# A nanobody against a Vibrionaceae carrier domain

The nanobody covers a patch of a carrier domain-containing protein from Vibrionaceae, where an acidic helix end and the following loop lie near both ends of the target chain.

Target sequence: MQLITQSKMEAWLLEYLMPTFHQNNLSPNVNTSFDALGLDSMTRVQLVTALEDELGVELDPVLGFEYPTIASLCKQVESMQEA

Starting nanobody: QVQLVESGGGLVQAGDSLRLSCAASGRTDSIKTMAWFRQAPGKEREFVAAINWSTGTTYYADSVRGRFTISKDNAKNTVNLRMNSLKSEDTAIYYCAAAVMALKGDNIPPGRLNYWGQGTQVTVSS

Backbone model:
Amino acid sequence: MQLITQSKMEAWLLEYLMPTFHQNNLSPNVNTSFDALGLDSMTRVQLVTALEDELGVELDPVLGFEYPTIASLCKQVESMQEA
Amino acid sequence: QVQLVESGGGLVQAGDSLRLSCAASGRTDSIKTMAWFRQAPGKEREFVAAINWSTGTTYYADSVRGRFTISKDNAKNTVNLRMNSLKSEDTAIYYCAAAVMALKGDNIPPGRLNYWGQGTQVTVSS
């Protein structure tokens, strides 16, 4: 893979949040809001940091607040690779 | 657009030092990472070193750590690679590269880089 893709990031984040979906009796879905998943400020920062470490790129933790779904977060991160 | 031009390559003997430079021009305000890669005959292009343009944080491939030093000169939009204790296995074409994302890690994939120079040959004879 030459570039970071939205689909691969979504798959990784679905796996990362699978216990959270389960605890909330929700089916895994990239469009479920982080609010509906019960993610507070600390857990959103942790999520962005985990993605940052997985991808090898620096990410502003504010992304977990500005883009509050797996799909929107991953779309934004994918777009950051464009010159 | 961003243009990258490498210089400083040449033929040296094992144990020698060499300094490569890379000048960036064009729309350089978007660049957040500069890096060196190399490609030996018959091998894939491999990561050598990178520097975060704003923080100056550096990253090195294991094979060059302790021998090579990447540095930057913001005033001239240049990045340098000082190569000490050169070995025959360091023989390669060395490429300057740049990214619009702030990259990190000791093995950055080439696909993360947006812009590439044309390369400069370094040959280390024993």
């Amino acid at each position: 893979m030459q570039l970071i893709t939205q689909s691969k990031m979504e798959a990784w984040l679905l796996e990362y949040l699978m216990p959270t979906f389960h605890q909330n009796n929700l089916s895994p879905n990239v469009n479920t809001s982080f609010d509906a998943l019960g993610l507070d400020s600390m857990t959103r920062v942790q999520l962005v940091t985990a993605l940052e470490d997985e991808l090898g790129v620096e990410l502003d933790p504010v992304l977990g607040f500005e883009y509050p779904t797996i799909a929107s977060l991953c779309k934004q991160v994918e777009s950051m690779q464009e010159a | 657009q961003v243009q990258l031009v490498e210089s400083g390559g040449g033929l040296v003997q094992a144990g020698d030092s060499l300094r490569l430079s890379c000048a960036a021009s064009g729309r350089t305000d978007s660049i957040k990472t500069m890096a060196w890669f190399r490609q030996a005959p018959g091998k894939e292009r491999e990561f050598v070193a990178a520097i975060n343009w704003s923080t100056g944080t550096t990253y090195y491939a294991d094979s060059v750590r302790g021998r090579f030093t990447i540095s930057k000169d913001n005033a001239k939009n240049t990045v340098n690679l000082r190569m000490n204790s050169l070995k025959s296995e360091d023989t390669a074409i060395y490429y300057c590269a740049a990214a619009v994302m702030a990259l990190k890690g000791d093995n950055i994939p080439p696909g993360r880089l947006n812009y590439w120079g044309q390369g400069t040959q370094v040959t280390v004879s024993s």

All structures and outcomes here are computed rather than measured. Residues are numbered sequentially along each chain, not by an antibody scheme.

The target offers acidic Glu52, Asp53 and Glu58 beside nonpolar Ile4, Val57 and Met80. The binder meets them mainly through its CDR3 loop, which includes every residue named here from 100 onward. Each round mutates the parent, the best design so far.

## CDR3 across the patch

Is it bad news for binding to put threonine in place of Met101, which rests against the target's Val57, Met80 and Gln81, and leucine in place of Lys104, which forms salt bridges with its Glu52 and Asp53?

Yes, predicted binding weakens, and the parent stays. The variant cannot be placed reliably. Lost nonpolar contact, lost charge pairing or both could be responsible.

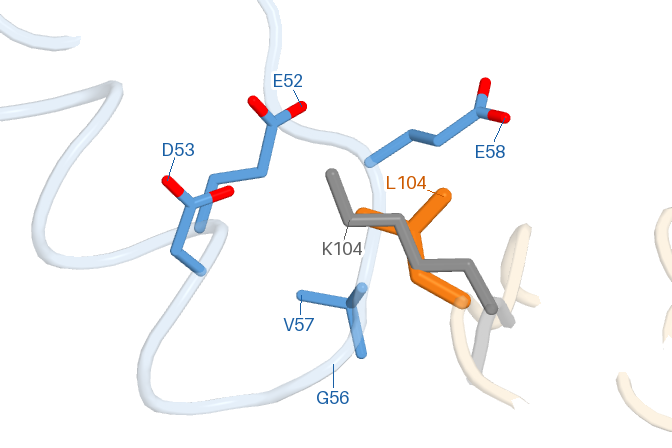
Leucine (orange) in place of Lys104 (gray), overlaid on the parent's pose near target Glu52, Asp53 and Glu58 (blue). In every panel, a dashed line is a polar contact in that particular model; the text counts only contacts that most of the models share.

Does glycine in place of Ala102, which touches the target's Glu58 and shares a backbone hydrogen bond with it, make a stronger binder, a weaker one or no change?

A stronger binder is predicted, and it becomes the parent. The backbone bond survives without the packing, and binder Asn114 gains contact with target Ala83. Glycine may let the loop settle more comfortably.

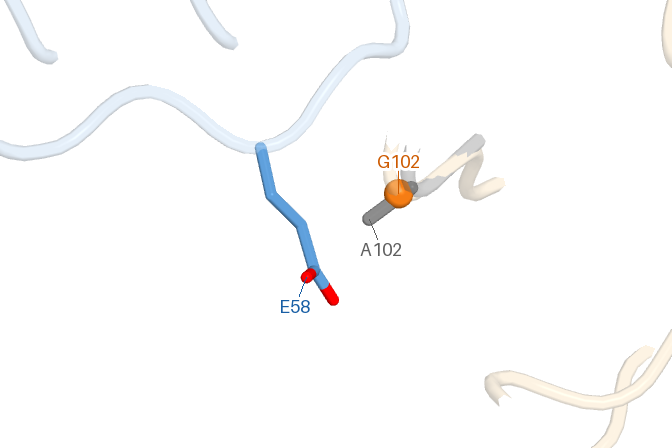
Glycine in place of Ala102, beside target Glu58.

Leu103 grazes the target's Gly56 and Val57, and Gly111 its Gln2 and Leu3. Are threonine in place of Leu103 and tryptophan in place of Gly111 likely to strengthen binding?

No, they are predicted to weaken it greatly, and both are dropped. No dependable pose emerges. Threonine may offer too little nonpolar surface, or tryptophan may crowd the target's N-terminus.

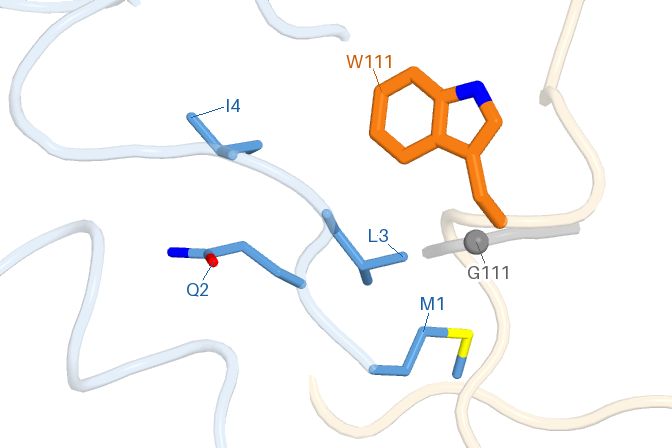
Tryptophan in place of Gly111, near target Met1 through Ile4.

What happens to affinity with phenylalanine in place of the lightly engaged Leu103 and serine in place of Asn114, which hydrogen-bonds to the target's Gln81 backbone and touches Ala83?

Predicted affinity falls, so the parent stands. The binding geometry is uncertain. Serine may be too short to reach Gln81, though its effect cannot be separated from phenylalanine's.

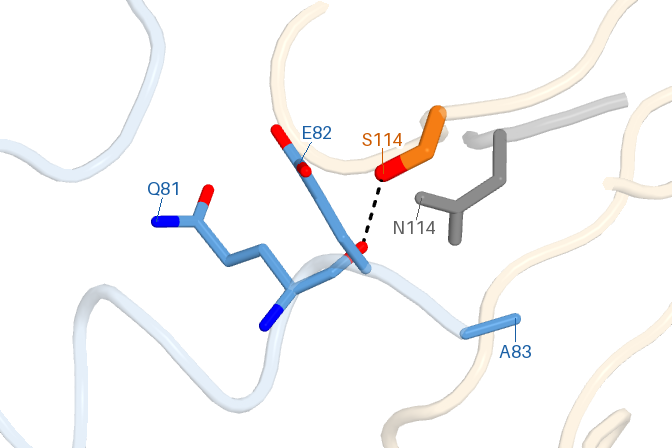
Serine in place of Asn114, near target Gln81, Glu82 and Ala83.

Gly102 bonds to the target's Glu58 backbone, while Arg112 bonds to its Gln2 and Leu55 backbones and lies against Ile4. Would alanine in place of Gly102 and methionine in place of Arg112 hurt binding?

Yes, modelled binding is weaker, and neither is kept. Methionine still touches Ile4 but cannot donate arginine's hydrogen bonds. Alanine restores packing against Glu58, and binder Tyr59 gains a hydrogen bond to that residue, while Asn114 loses target Ala83. Undoing the favorable glycine probably explains at least part of the decline.

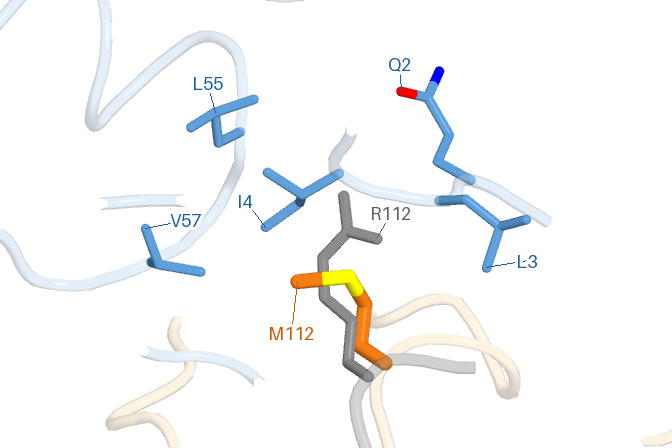
Methionine in place of Arg112, near target Gln2, Ile4 and Leu55.

## Around the target's Val57 and acidic edge

Leu103 skims the target's Gly56 and Val57. Lys104 touches both, bonds to the Gly56 backbone and pairs with Glu52 and Asp53. Where do tyrosine in place of Leu103 and arginine in place of Lys104 belong: stronger, weaker or unchanged?

Far stronger, by prediction, and this becomes the parent. Tyrosine settles against Val57. Arginine keeps the Asp53 salt bridge and Gly56 bond, hydrogen-bonds to the Glu52 backbone, and lies along Glu52, Gly56 and Glu58. A broad ring and a more versatile hydrogen-bond donor plausibly suit this mixed surface, but neither can be credited alone.

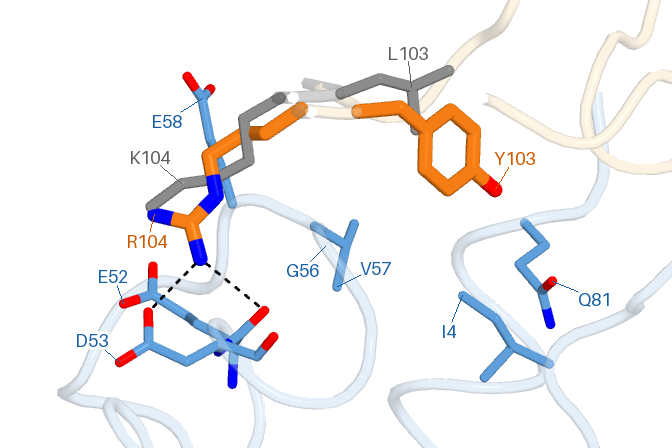
Tyrosine in place of Leu103 and arginine in place of Lys104, near target Glu52, Asp53, Val57 and Glu58.

Is arginine in place of Met101, which nestles among the target's Val57, Met80 and Gln81, likely to tighten binding?

No, computed binding is far weaker, and methionine stays. The complex has no trustworthy pose. A likely reason is the cost of burying a charge against largely nonpolar neighbors.

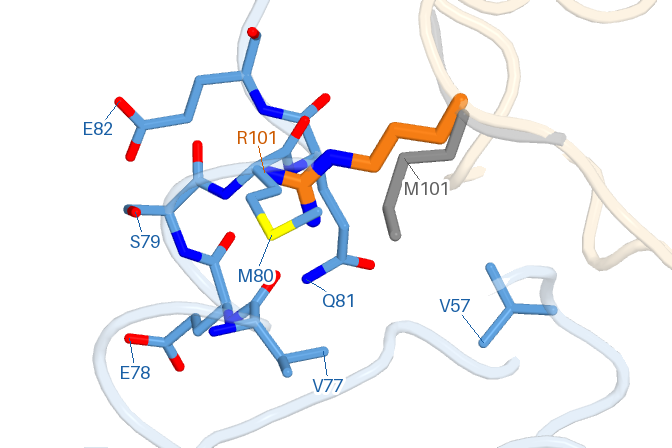
Arginine in place of Met101, overlaid on the parent's pose near target Val57, Met80 and Gln81.

What do tryptophan in place of Met101 and threonine in place of Tyr103 do to affinity, given that both old residues contact the target's Val57?

They lower predicted affinity sharply and are discarded. The nanobody's placement is unresolved. Rigid tryptophan may not fit where flexible methionine does, and threonine may leave Val57 poorly covered.

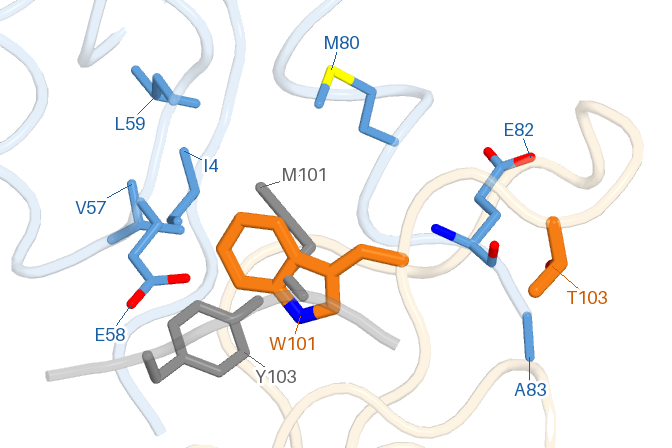
Tryptophan in place of Met101 and threonine in place of Tyr103, overlaid on the parent's pose near target Val57 and Met80.

Is leucine in place of Arg104, which pairs with the target's Asp53 and bonds to its Glu52 and Gly56 backbones, bad news for binding?

Yes, very bad news in the prediction, so arginine remains. No clear pose is found, but this lone mutation suggests that the acidic edge needs a positive, hydrogen-bonding side chain.

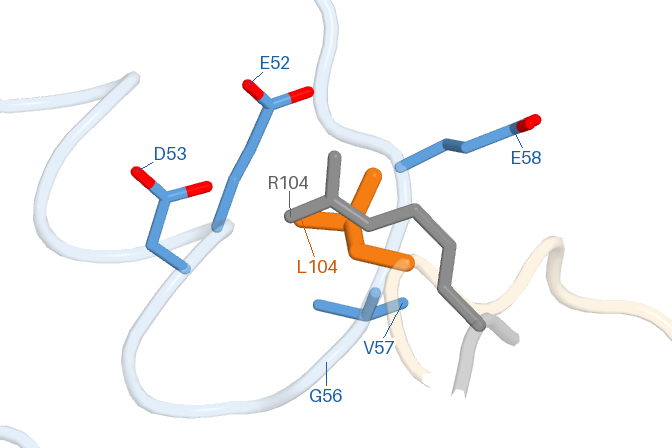
Leucine in place of Arg104, overlaid on the parent's pose near target Glu52, Asp53 and Gly56.

On its own, does threonine in place of Tyr103, which leans on the target's Val57, leave the binder stronger, weaker or the same?

Much weaker binding is expected, and tyrosine is retained. Without a reliable pose, the explanation is tentative: a short, branched side chain probably cannot cover the surface that the ring does.

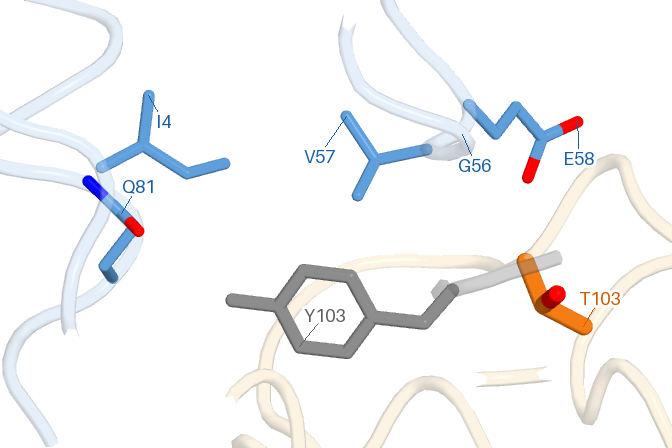
Threonine in place of Tyr103, near target Ile4, Val57 and Gln81.

## The target's chain ends and central loop

Asp106 has no lasting contact with the target, and Gly111 only brushes its Leu3. Are asparagine in place of Asp106 and glutamate in place of Gly111 likely to strengthen binding?

Yes, predicted binding improves, and both join the parent. Asparagine makes no persistent contact, glutamate merely grazes target Gln2 and Leu3, and binder Pro109 loses its contact with Gln2. These contacts do not explain the gain.

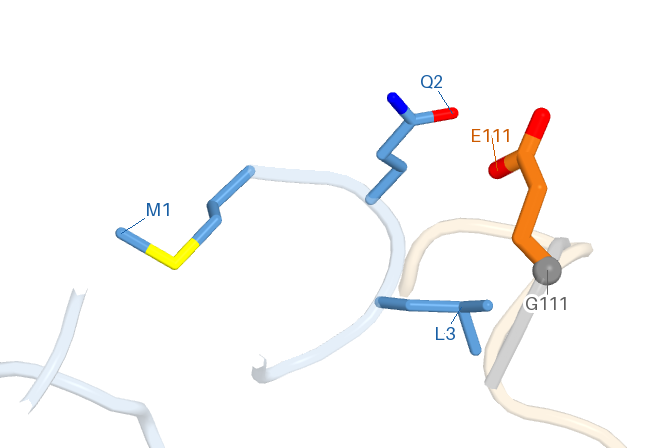
Glutamate in place of Gly111, near target Met1, Gln2 and Leu3.

How does affinity respond to arginine in place of Gly102, whose backbone bonds to that of the target's Glu58?

Computed affinity drops steeply, and glycine stays. The bond persists, arginine adds packing against Glu58, and Arg104 gains contact with target Val57, so the contacts leave the loss unexplained. Since alanine also fares worse here, the loop may need glycine's backbone freedom.

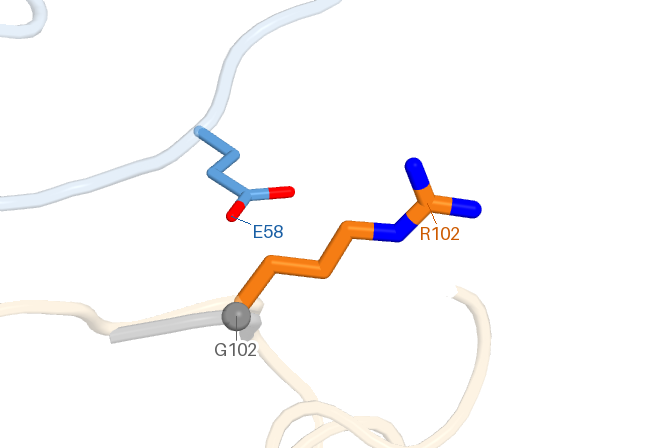
Arginine in place of Gly102, beside target Glu58.

The binder's Asn52, in CDR2, hydrogen-bonds to target Glu58, while Arg112 engages target Gln2, Ile4 and Leu55. Do arginine in place of Asn52 and leucine in place of Arg112 harm binding?

Yes, severely in the prediction, and the parent is unchanged. No convincing arrangement emerges. Leucine cannot make Arg112's side-chain hydrogen bonds, and arginine may be too long for Asn52's site despite the acid nearby.

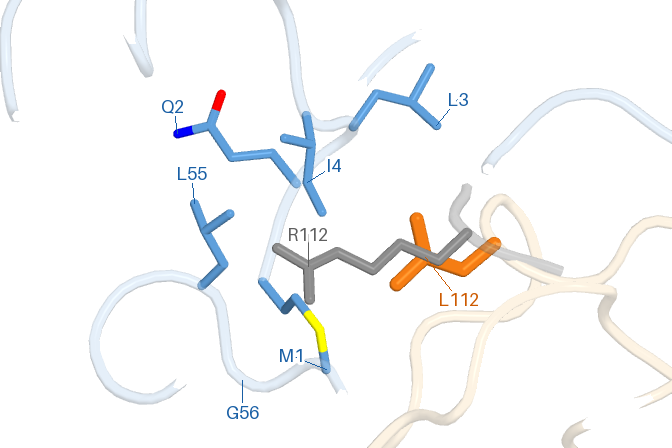
Leucine in place of Arg112, near target Gln2, Ile4 and Leu55.

Arg112 bonds to the target's backbone at Gln2 and Leu55, and Asn114 does so at Gln81. Is the binder stronger, weaker or unchanged with isoleucine in place of Arg112 and aspartate in place of Asn114?

Far weaker, as modelled, and both are set aside. The pose is in doubt. Neither new side chain can donate a hydrogen bond to a backbone carbonyl, and the shift toward negative charge may also repel this acidic target.

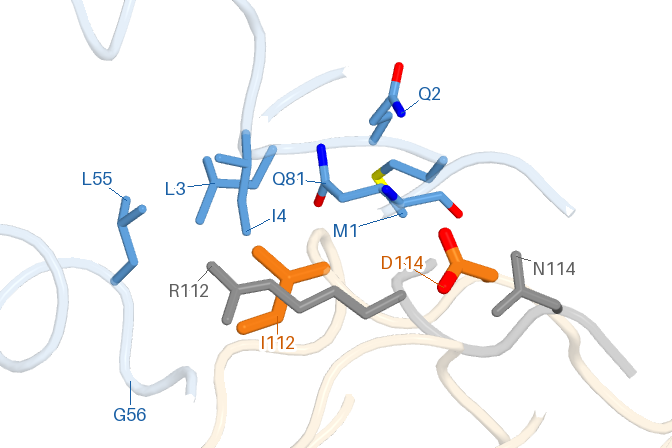
Isoleucine in place of Arg112 and aspartate in place of Asn114, near target Gln2, Leu55 and Gln81.

Tyr103 covers the target's Val57, and Arg104 pairs with its Asp53. Is a return to leucine in place of Tyr103 and lysine in place of Arg104 likely to help binding?

No, predicted binding is much weaker, and the parent holds. Leucine still meets Val57, and lysine forms salt bridges with target Glu52 and Asp53, so the contacts give no clear cause. Tyrosine and arginine together may simply fit this surface better.

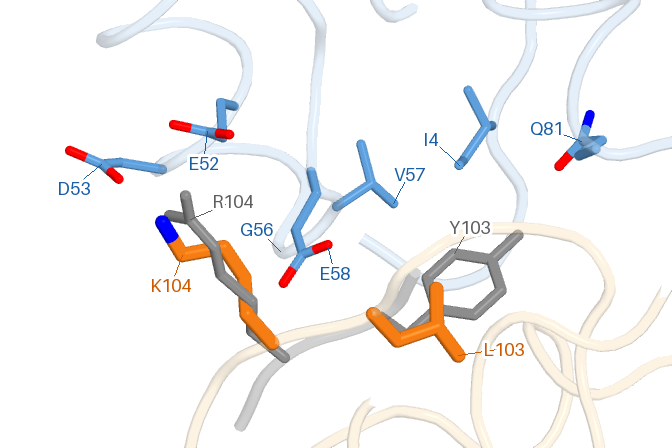
Leucine in place of Tyr103 and lysine in place of Arg104, near target Glu52, Asp53 and Val57.

Val100 and Asn114 both contact the target's Gln81 and Ala83. What does leucine in place of each do to affinity?

It lowers predicted affinity, and neither mutation is kept. Leu100 lies against target Glu82 and Ala83, while Leu114 loses the hydrogen bond and hardly reaches Gln81. Binder Tyr115 leaves Ala83, though Pro109 gains target Gln2 and Arg112 bonds to the target's Met1 backbone. A looser hold on the C-terminus may outweigh these additions.

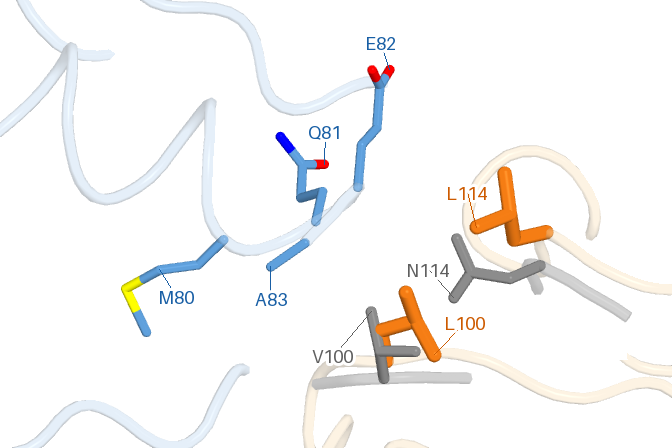
Leucines in place of Val100 and Asn114, near target Met80 through Ala83.

## The whole interface

The best design comes from the eleventh round and is predicted to bind far better than the start. It carries the mutations to Gly102, Tyr103, Arg104, Asn106 and Glu111.

Final sequence: QVQLVESGGGLVQAGDSLRLSCAASGRTDSIKTMAWFRQAPGKEREFVAAINWSTGTTYYADSVRGRFTISKDNAKNTVNLRMNSLKSEDTAIYYCAAAVMGYRGNNIPPERLNYWGQGTQVTVSS

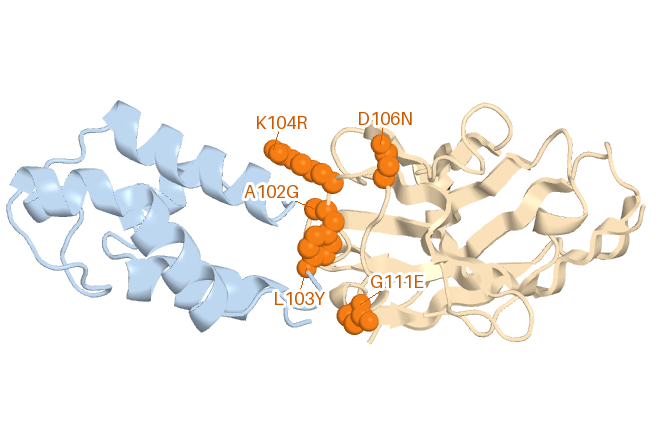
The final complex, with the target pale blue, the binder pale orange and side chains that differ from the start as orange spheres.

The predictions favor a CDR3 that pairs its backbone with the target's Gly56 and Glu58. Within it, they favor flexible, nonpolar Met101 against target Val57 and Met80, glycine at 102, and aromatic Tyr103 over Val57 together with positive Arg104 at the acidic edge. On the flanks, they favor keeping the hydrogen-bond donors at binder positions 52, 112 and 114 and compact Val100, although these are only tested in paired mutations. Asn106 and Glu111 help as a pair, for no evident structural reason.

The clearest things to avoid, by prediction, are arginine at 101, a side chain at 102, small polar threonine at 103 and uncharged leucine at 104.